Mutations in a nanobody designed against a Saprolegniaceae glutaredoxin

The target is glutaredoxin from Saprolegniaceae: MSVYQRIQREIDTHTVMLYIKGTREAPEAGFSSQVVAVFRTLDVDFGVANLLECAELRQAIKDFSNWPTIPQIFIRGKFLGGSDTLLEMYKSGELERILGLSP

The starting nanobody, numbered sequentially along its chain, is: QVQLVESGGGLVQAGGSLRLSCAASGSISSISTVGWYRQAPGKERELVAAIAIISGSTYYADSVKGRFTISRDNAKNTVYLQMNSLKPEDTAVYYCAASVGRYGTKYWGQGTQVTVSS

Backbone model:
């Protein structure tokens, strides 16, 4: 399986898919931990790929998304943004809207 | 299939401005990011600016921060690169690229030449 096939499978099988430094249980302090904390607070299921485990994946996700920084957040197979974007959308209520958490 | 057409390139004096356009057509709902790349003769192609379509978030390379602005017009399915305070070092062919969520597939425009004379 190519690294791009892996990324595609991951973003297709998780409504929220995160490409971060560290694990779901122990995200690296800073931007990665902030991203995980948002989705834990919302009680939303999410996938995690730990970019510290695989340099090929770390480079590939940047090429895949046209976005050169980490973390990267995908929702329903589409690139959303990085940590700054996520936090702004969370504070404004827009993240909950696009996730369908607002009846 | 996505088609991208760049326009707006040309010859400009240093300190001048240009606005590049990247018009998208076809299966455009699948586009998640649009990036502007440039390639000078003998250099590798580099990403200079990107926009995430859903969120509107932008990225800029350090070499263009404060001078270039990426924006979008969703009604026209067009992404713009406003380039101000142009320098001879900005001389390159500028390409737009659209990422779709299909195994890293990108669609590229034909490129538009930007030439900045001193």
């Amino acid at each position: 399986m190519s690294v791009y096939q892996r990324i595609q499978r991951e973003i297709d099988t998780h409504t929220v898919m995160l490409y971060i430094k560290g694990t779901r249980e122990a995200p690296e302090a800073g931007f990665s931990s902030q991203v995980v904390a948002v989705f834990r607070t919302l009680d939303v299921d999410f996938g995690v790929a730990n970019l510290l485990e695989c340099a090929e994946l770390r480079q590939a996700i940047k090429d895949f998304s046209n976005w050169p920084t980490i973390p990267q957040i995908f929702i329903r197979g589409k690139f959303l943004g990085g940590s700054d974007t996520l936090l702004e959308m969370y504070k404004s209520g827009e993240l909950e809207r696009i996730l369908g958490l607002s009846p | 299939q996505v088609q991208l057409v760049e326009s707006g390139g040309g010859l400009v004096q240093a300190g001048g401005s240009l606005r590049l356009s990247c018009a998208a057509s076809g299966s455009i709902s699948s586009i998640s990011t649009v990036g502007w790349y440039r390639q000078a003769p003998g250099k590798e192609r580099e990403l200079v600016a990107a926009i995430a379509i859903i969120s509107g978030s932008t990225y800029y390379a350090d070499s263009v921060k404060g001078r270039f602005t990426i924006s979008r017009d969703n009604a026209k399915n067009t992404v713009y690169l406003q380039m101000n305070s142009l320098k001879p070092e900005d001389t390159a062919v500028y390409y737009c690229a659209a990422s779709v969520g299909r195994y890293g597939t990108k669609y590229w425009g034909q490129g538009t030449q930007v030439t900045v004379s001193s």

All structures and binding outcomes are computational predictions, and none has been measured.

The first design carries Ser32Asn/Ala52Val/Lys106Leu. Ser32 (CDR1) grazes target Phe79, Ala52 (CDR2) rests against it, and Lys106 (CDR3) hydrogen-bonds to target Asn66 and the Asp63 backbone. Predicted binding is diminished, and the starting design remains the parent sequence. Val52 adds contact with target Trp67, but Leu106 cannot make the lysine's bonds, and contacts with target Lys78 and Gln8 disappear elsewhere. These losses may outweigh the added packing.

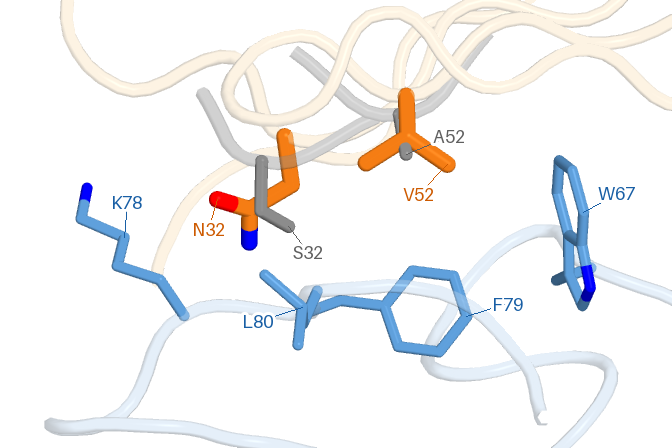
Ala52Val and Ser32Asn near target Trp67, Lys78, Phe79 and Leu80, with old side chains gray, new ones orange and target residues blue. The close-ups each come from a single predicted structure, whose polar contacts are dashed; the discussion ignores those that don't recur across predictions.

Ser99Asn changes a CDR3 residue that touches target Asn66 and hydrogen-bonds to the Phe64 backbone. The modelled interface binds about the same, so the mutation is set aside. Asn99 adds bonds to target Asp63 and Asn66, but binder Ala97 and Lys106 lose theirs to Asn66, suggesting that the gains and losses cancel.

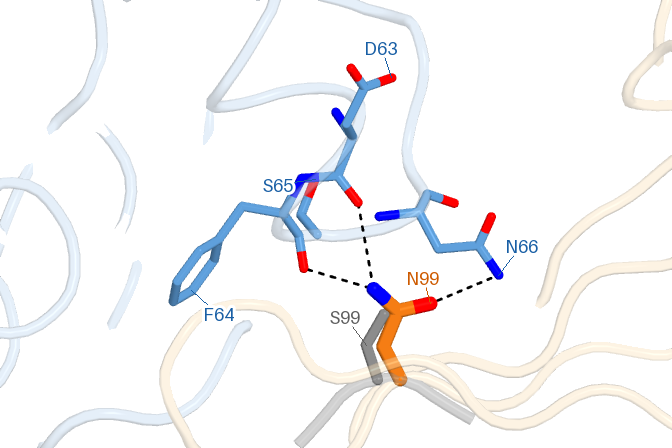
Ser99Asn beside target Asp63, Phe64, Ser65 and Asn66.

Ile54Leu/Ser57Gly alters CDR2, where Ile54 lies against target Lys78 and Ser57 hydrogen-bonds to target Thr85. According to the model, the pair likely enhances binding, and this design becomes the parent sequence. Gly57 gives up the bond, while Leu54 shifts to target Leu80 and binder Ser55 reaches target Met89. The loop may sit better against these hydrophobic residues, although neither mutation is tested alone.

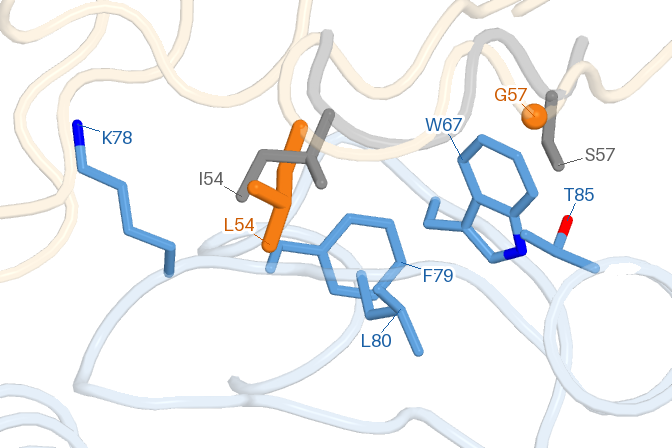
Ile54Leu and Ser57Gly with target Trp67, Lys78, Phe79, Leu80 and Thr85.

In Ser32Arg/Leu54Gln/Gly104Glu, the original residues respectively brush target Phe79, pack against Leu80 and skim Phe64. The substitutions reduce predicted affinity and are discarded. Arg32 reaches target Phe64 and Phe79, and Glu104 meets Tyr4, but Gln54 leaves Leu80 for Lys78 and binder Ser55 loses target Met89. Giving up this hydrophobic contact is one plausible cost.

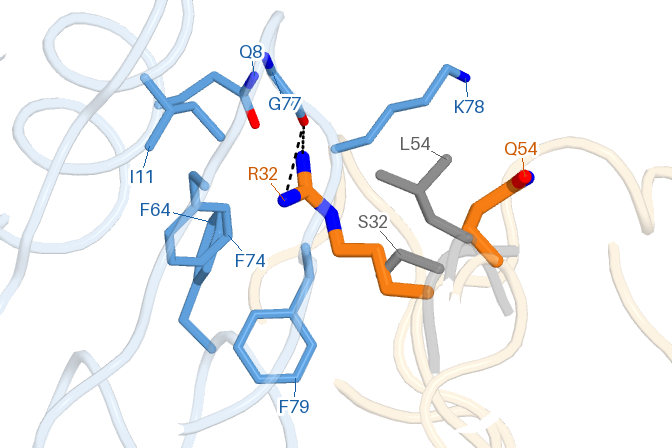
Ser32Arg and Leu54Gln among target Gln8, Phe64, Lys78, Phe79 and nearby residues.

Gly57Tyr replaces a residue in only marginal contact with target Trp67 and Thr85. Computed affinity moves sharply downward, and the glycine stays. Tyr57 lies against target Thr85 and hydrogen-bonds to Glu88, so the contacts do not explain the drop. The loop may need a small or flexible residue here.

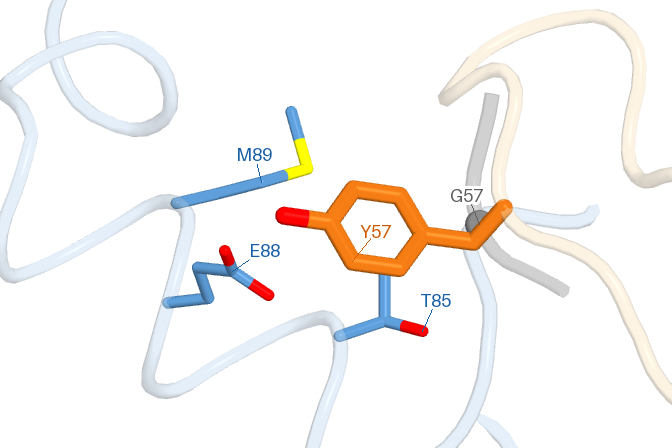
Gly57Tyr near target Thr85, Glu88 and Met89.

Thr33Val/Ile53Thr/Ser99Asn spans all three CDRs. Thr33 hydrogen-bonds to the target Ser65 backbone, Ile53 has no consistent partner, and Ser99 touches target Asn66. Predicted affinity rises above that of the parent sequence, and all three mutations are carried forward. Val33 contacts target Asn66, Trp67 and Phe79, Asn99 bonds to the Phe64 backbone, and Thr53 grazes Lys78, which binder Ser32 and Leu54 now also engage. A nonpolar valine plausibly suits the aromatic rings, but its share is not isolated.

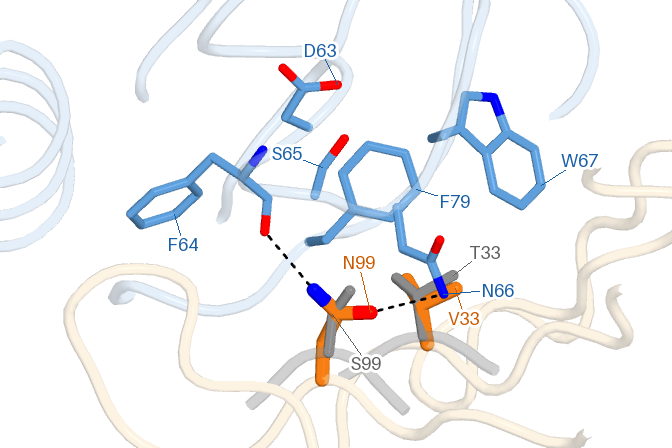
Thr33Val and Ser99Asn with target Asp63 through Trp67 and Phe79.

Next, Gly104Asp is examined, at a CDR3 position that lightly touches target Tyr4 and Phe64. Modelled binding is diminished, and the mutation is dropped. Asp104 finds no lasting partner, and neighboring Tyr103 loses its packing and backbone bond with target Gln8. Glycine may permit a loop shape that holds Tyr103 in place.

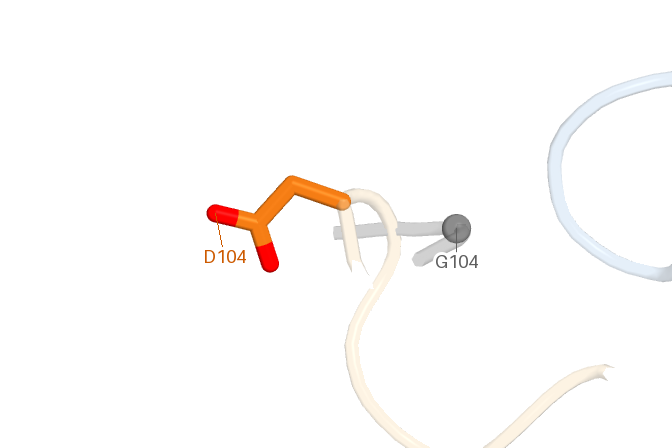
Gly104Asp, with the old binder overlaid on the new pose and no target residue close enough to draw.

Lys106Thr shortens a side chain that bonds to the target Asp63 backbone and lies along Asn66. The interface is predicted to bind better, and this design becomes the parent sequence. Thr106 hydrogen-bonds to target Asn66, although binder Val33 and Tyr37 lose contact with that residue. A short, neutral hydroxyl side chain may meet the amide at less cost than a flexible, charged lysine.

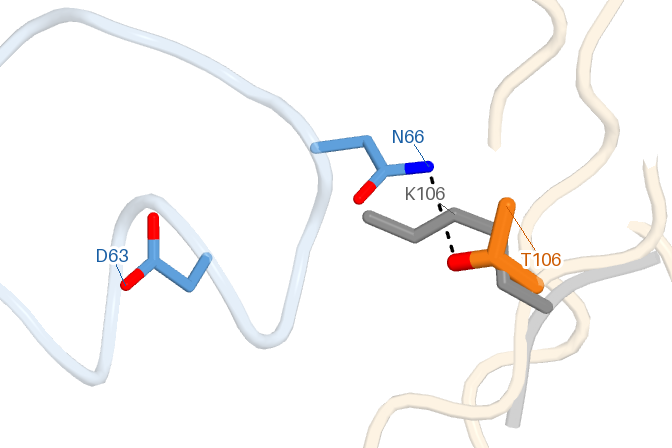
Lys106Thr beside target Asp63 and Asn66.

Ile51Asp/Tyr59Leu/Thr106Ile changes Ile51, which skims target Trp67; Tyr59, which covers target Trp67, Pro68 and Thr69; and Thr106, which bonds to target Asn66. The model indicates that binding is likely much diminished, and the design is discarded. No reliable pose emerges, so new contacts cannot be assigned. Losing the aromatic ring or placing a charge at the normally inward-facing position 51 could be responsible.

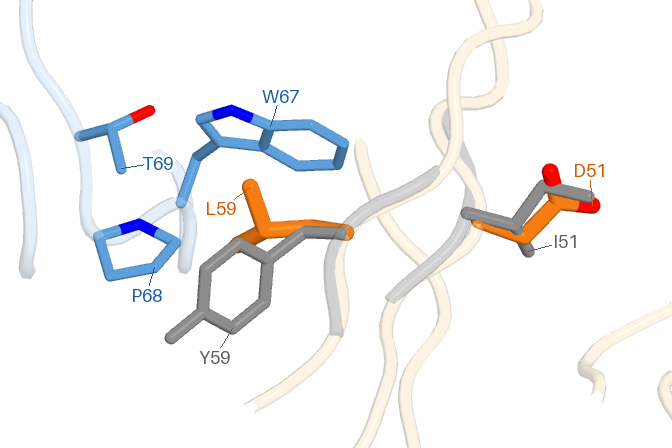
Tyr59Leu and Ile51Asp, overlaid on the parent's pose, near target Trp67, Pro68 and Thr69.

Ser29Asn/Ser32Ile/Leu54Gly changes three residues that touch target Lys78, Ser29 only faintly; Leu54 also contacts target Leu80. The substitutions greatly reduce predicted affinity and are not kept. Ile32 moves to target Phe79, while Asn29 and Gly54 make no persistent contact. The binder probably loses much of its hold on this target strand.

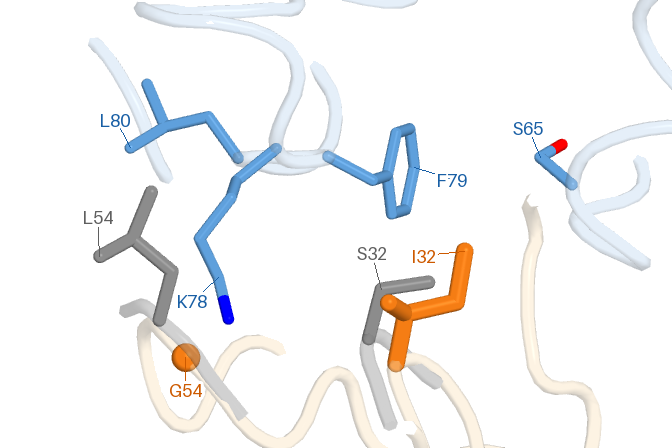
Leu54Gly and Ser32Ile with target Ser65, Lys78, Phe79 and Leu80.

In Ile51Val/Ser55Tyr/Gly104Ile, the main contact at stake is that of Ser55, which bonds to the target Leu80 backbone and touches Met89; Ile51 and Gly104 only graze the target. Computed affinity moves far downward, leaving the parent sequence unchanged. Tyr55 reaches target Ile98, and Ile104 rests against Tyr4 and Phe64, but the Leu80 bond is gone, as are the Lys78 contacts of binder Ser32 and Leu54. The added bulk may displace the loops.

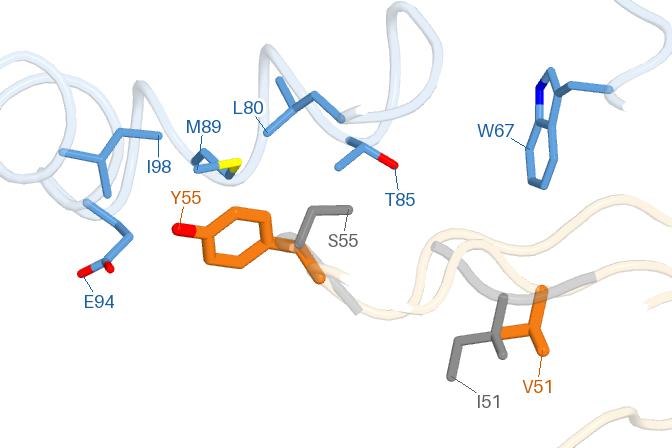
Ser55Tyr and Ile51Val near target Trp67, Leu80, Thr85, Met89, Glu94 and Ile98.

Thr106Asp puts a carboxylate in place of the hydroxyl that bonds to target Asn66. Predicted affinity sinks far below that of the parent sequence, and threonine is retained. The binder adopts a different pose, with Asp106 against target Phe31. A negative charge near target Asp63 may disfavor the original arrangement.

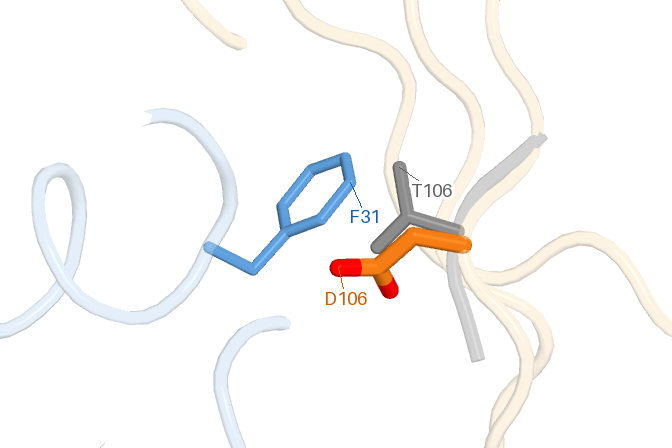
Thr106Asp and target Phe31, with the old binder overlaid on the new pose.

Thr106Ile is then examined alone, making the same partner of target Asn66 nonpolar. Modelled binding is diminished, and the mutation is dropped. Ile106 only brushes target Asp63 and Asn66, and binder Tyr37 regains its bond to Asn66 without making up the difference. Since both residues are beta-branched, the threonine hydroxyl appears to matter.

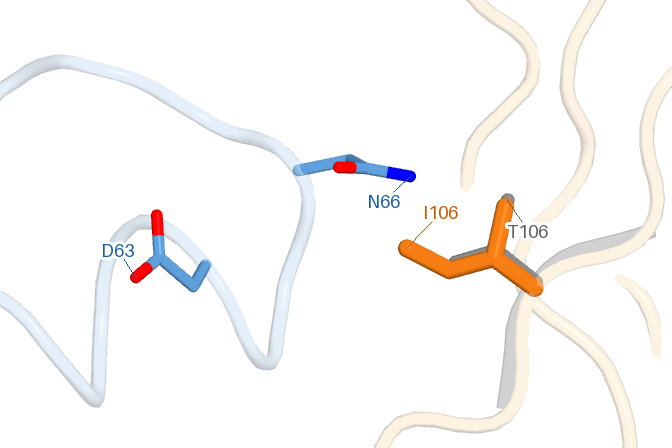
Thr106Ile beside target Asp63 and Asn66.

Ala52Lys/Tyr59Met/Thr106Ile replaces the residues facing target Phe79, the Trp67 to Thr69 loop and Asn66, respectively. The interface is predicted to bind far worse, and the design is discarded. The model cannot place this binder with confidence. Thr106Ile alone is less damaging, which implicates a long, charged residue beside target Phe79, the missing tyrosine ring, or both.

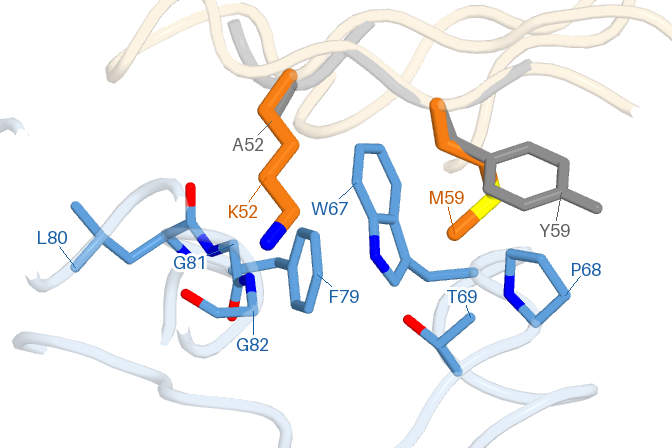
Ala52Lys and Tyr59Met, overlaid on the parent's pose, near target Trp67 through Thr69 and Phe79 through Gly82.

Ala50Ser/Asn99Ser changes Ala50, which rests against target Trp67, and Asn99, which bonds to the target Phe64 backbone and touches Ser65 and Asn66. In the model, the pair likely diminishes binding, and neither is kept. Ser99 preserves the bond but loses target Ser65, while Ser50 sets a hydroxyl against the Trp67 ring. Either could contribute, particularly as the earlier exchange at position 99 alone was about neutral.

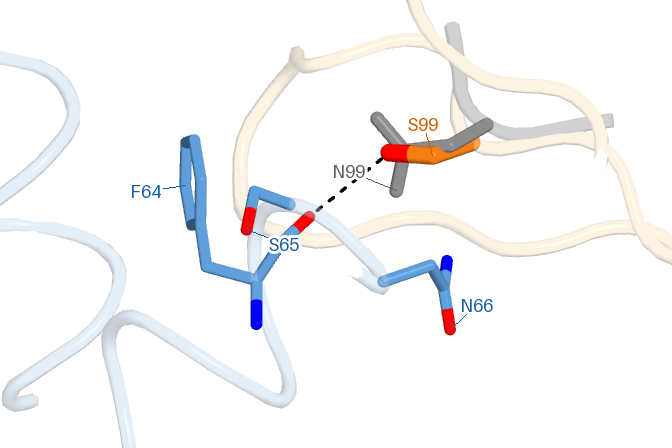
Asn99Ser beside target Phe64, Ser65 and Asn66.

Ser55Pro replaces the serine that bonds to the target Leu80 backbone and contacts Met89. The substitution greatly reduces predicted affinity and is discarded. Pro55 merely grazes target Thr85 and Met89, and binder Ser32 and Leu54 lose target Lys78. Proline cannot donate a hydrogen bond and constrains the backbone. The tyrosine design loses the same bond, suggesting that it anchors CDR2.

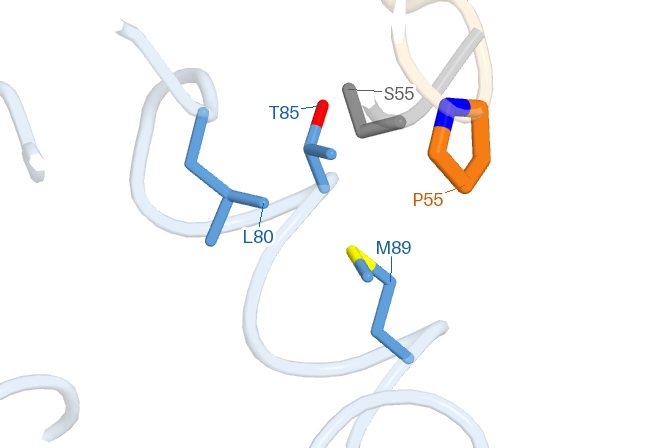
Ser55Pro near target Leu80, Thr85 and Met89.

Tyr103Trp enlarges the CDR3 ring that lies against target Gln5 and Gln8, at a position whose backbone also bonds to Gln8. Computed affinity hardly moves, and the parent sequence keeps tyrosine. Trp103 reproduces these contacts, so this helix surface seems to accept either large aromatic residue.

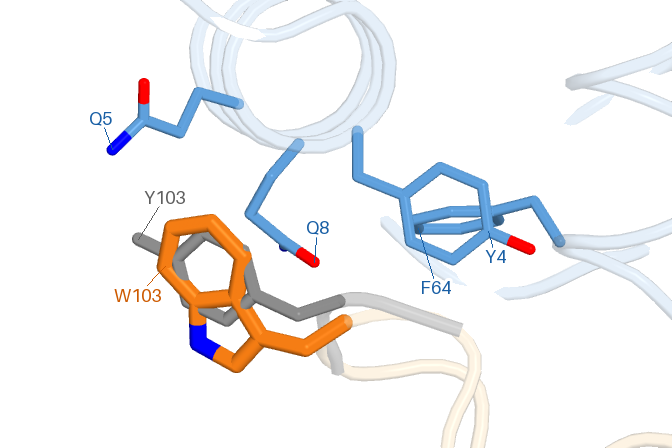
Tyr103Trp with target Tyr4, Gln5, Gln8 and Phe64.

Asn99Ala/Tyr103His/Gly104Glu alters the CDR3 residues that engage target Phe64 through Asn66, cover Gln5 and Gln8, and skim Tyr4 and Phe64, respectively. Predicted affinity falls far below that of the parent sequence, and the design is discarded. Ala99 retains only contact with target Asn66, while His103 and Glu104 have no stable partners. The loop appears to release the helix, echoing the effect of Gly104Asp.

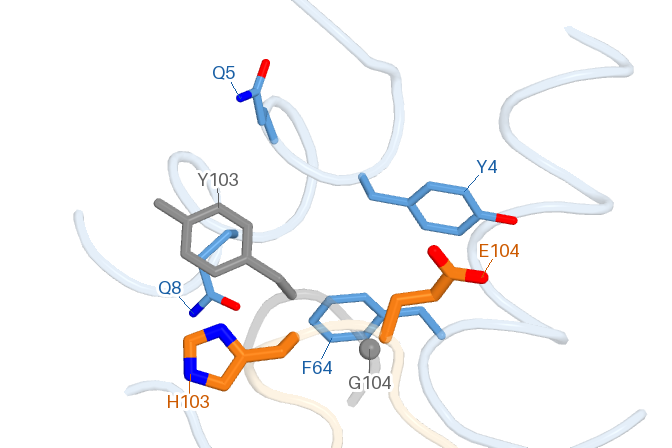
Tyr103His and Gly104Glu near target Tyr4, Gln5, Gln8 and Phe64.

The best design overall carries Thr33Val/Ile53Thr/Ile54Leu/Ser57Gly/Ser99Asn/Lys106Thr. It has a confidently modelled interface and is predicted to bind far better than the starting nanobody. Its sequence is: QVQLVESGGGLVQAGGSLRLSCAASGSISSISVVGWYRQAPGKERELVAAIATLSGGTYYADSVKGRFTISRDNAKNTVYLQMNSLKPEDTAVYYCAANVGRYGTTYWGQGTQVTVSS

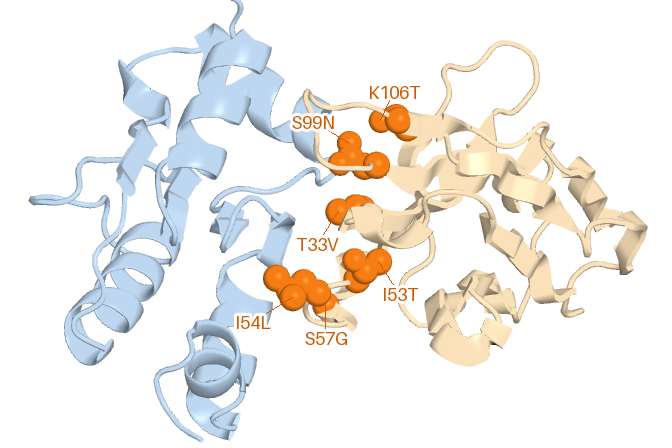
The final complex, with the target pale blue, the binder pale orange and side chains that differ from the start as orange spheres.

The predictions favor a binder that covers target Trp67, Pro68 and Phe79 with compact nonpolar residues (Val33, Ala50 and Ala52), framework Leu47 and the ring of Tyr59, although support for these comes from contacts and combined mutations. Along target Lys78 and Leu80, they favor a hydrophobic residue at binder position 54 and a serine at 55 that bonds to the target backbone. Target Phe64 through Asn66 suit small, neutral hydrogen-bonding residues, with asparagine at binder position 99 and, most clearly, threonine at 106. Target Gln5 and Gln8 accept tyrosine or tryptophan at binder position 103, and glycine is favored at 57 and 104. The predictions disfavor proline at 55, tyrosine at 57, acidic residues at 104 or 106, and a nonpolar replacement for Thr106, and they give no reason to add bulk simply to gain contacts.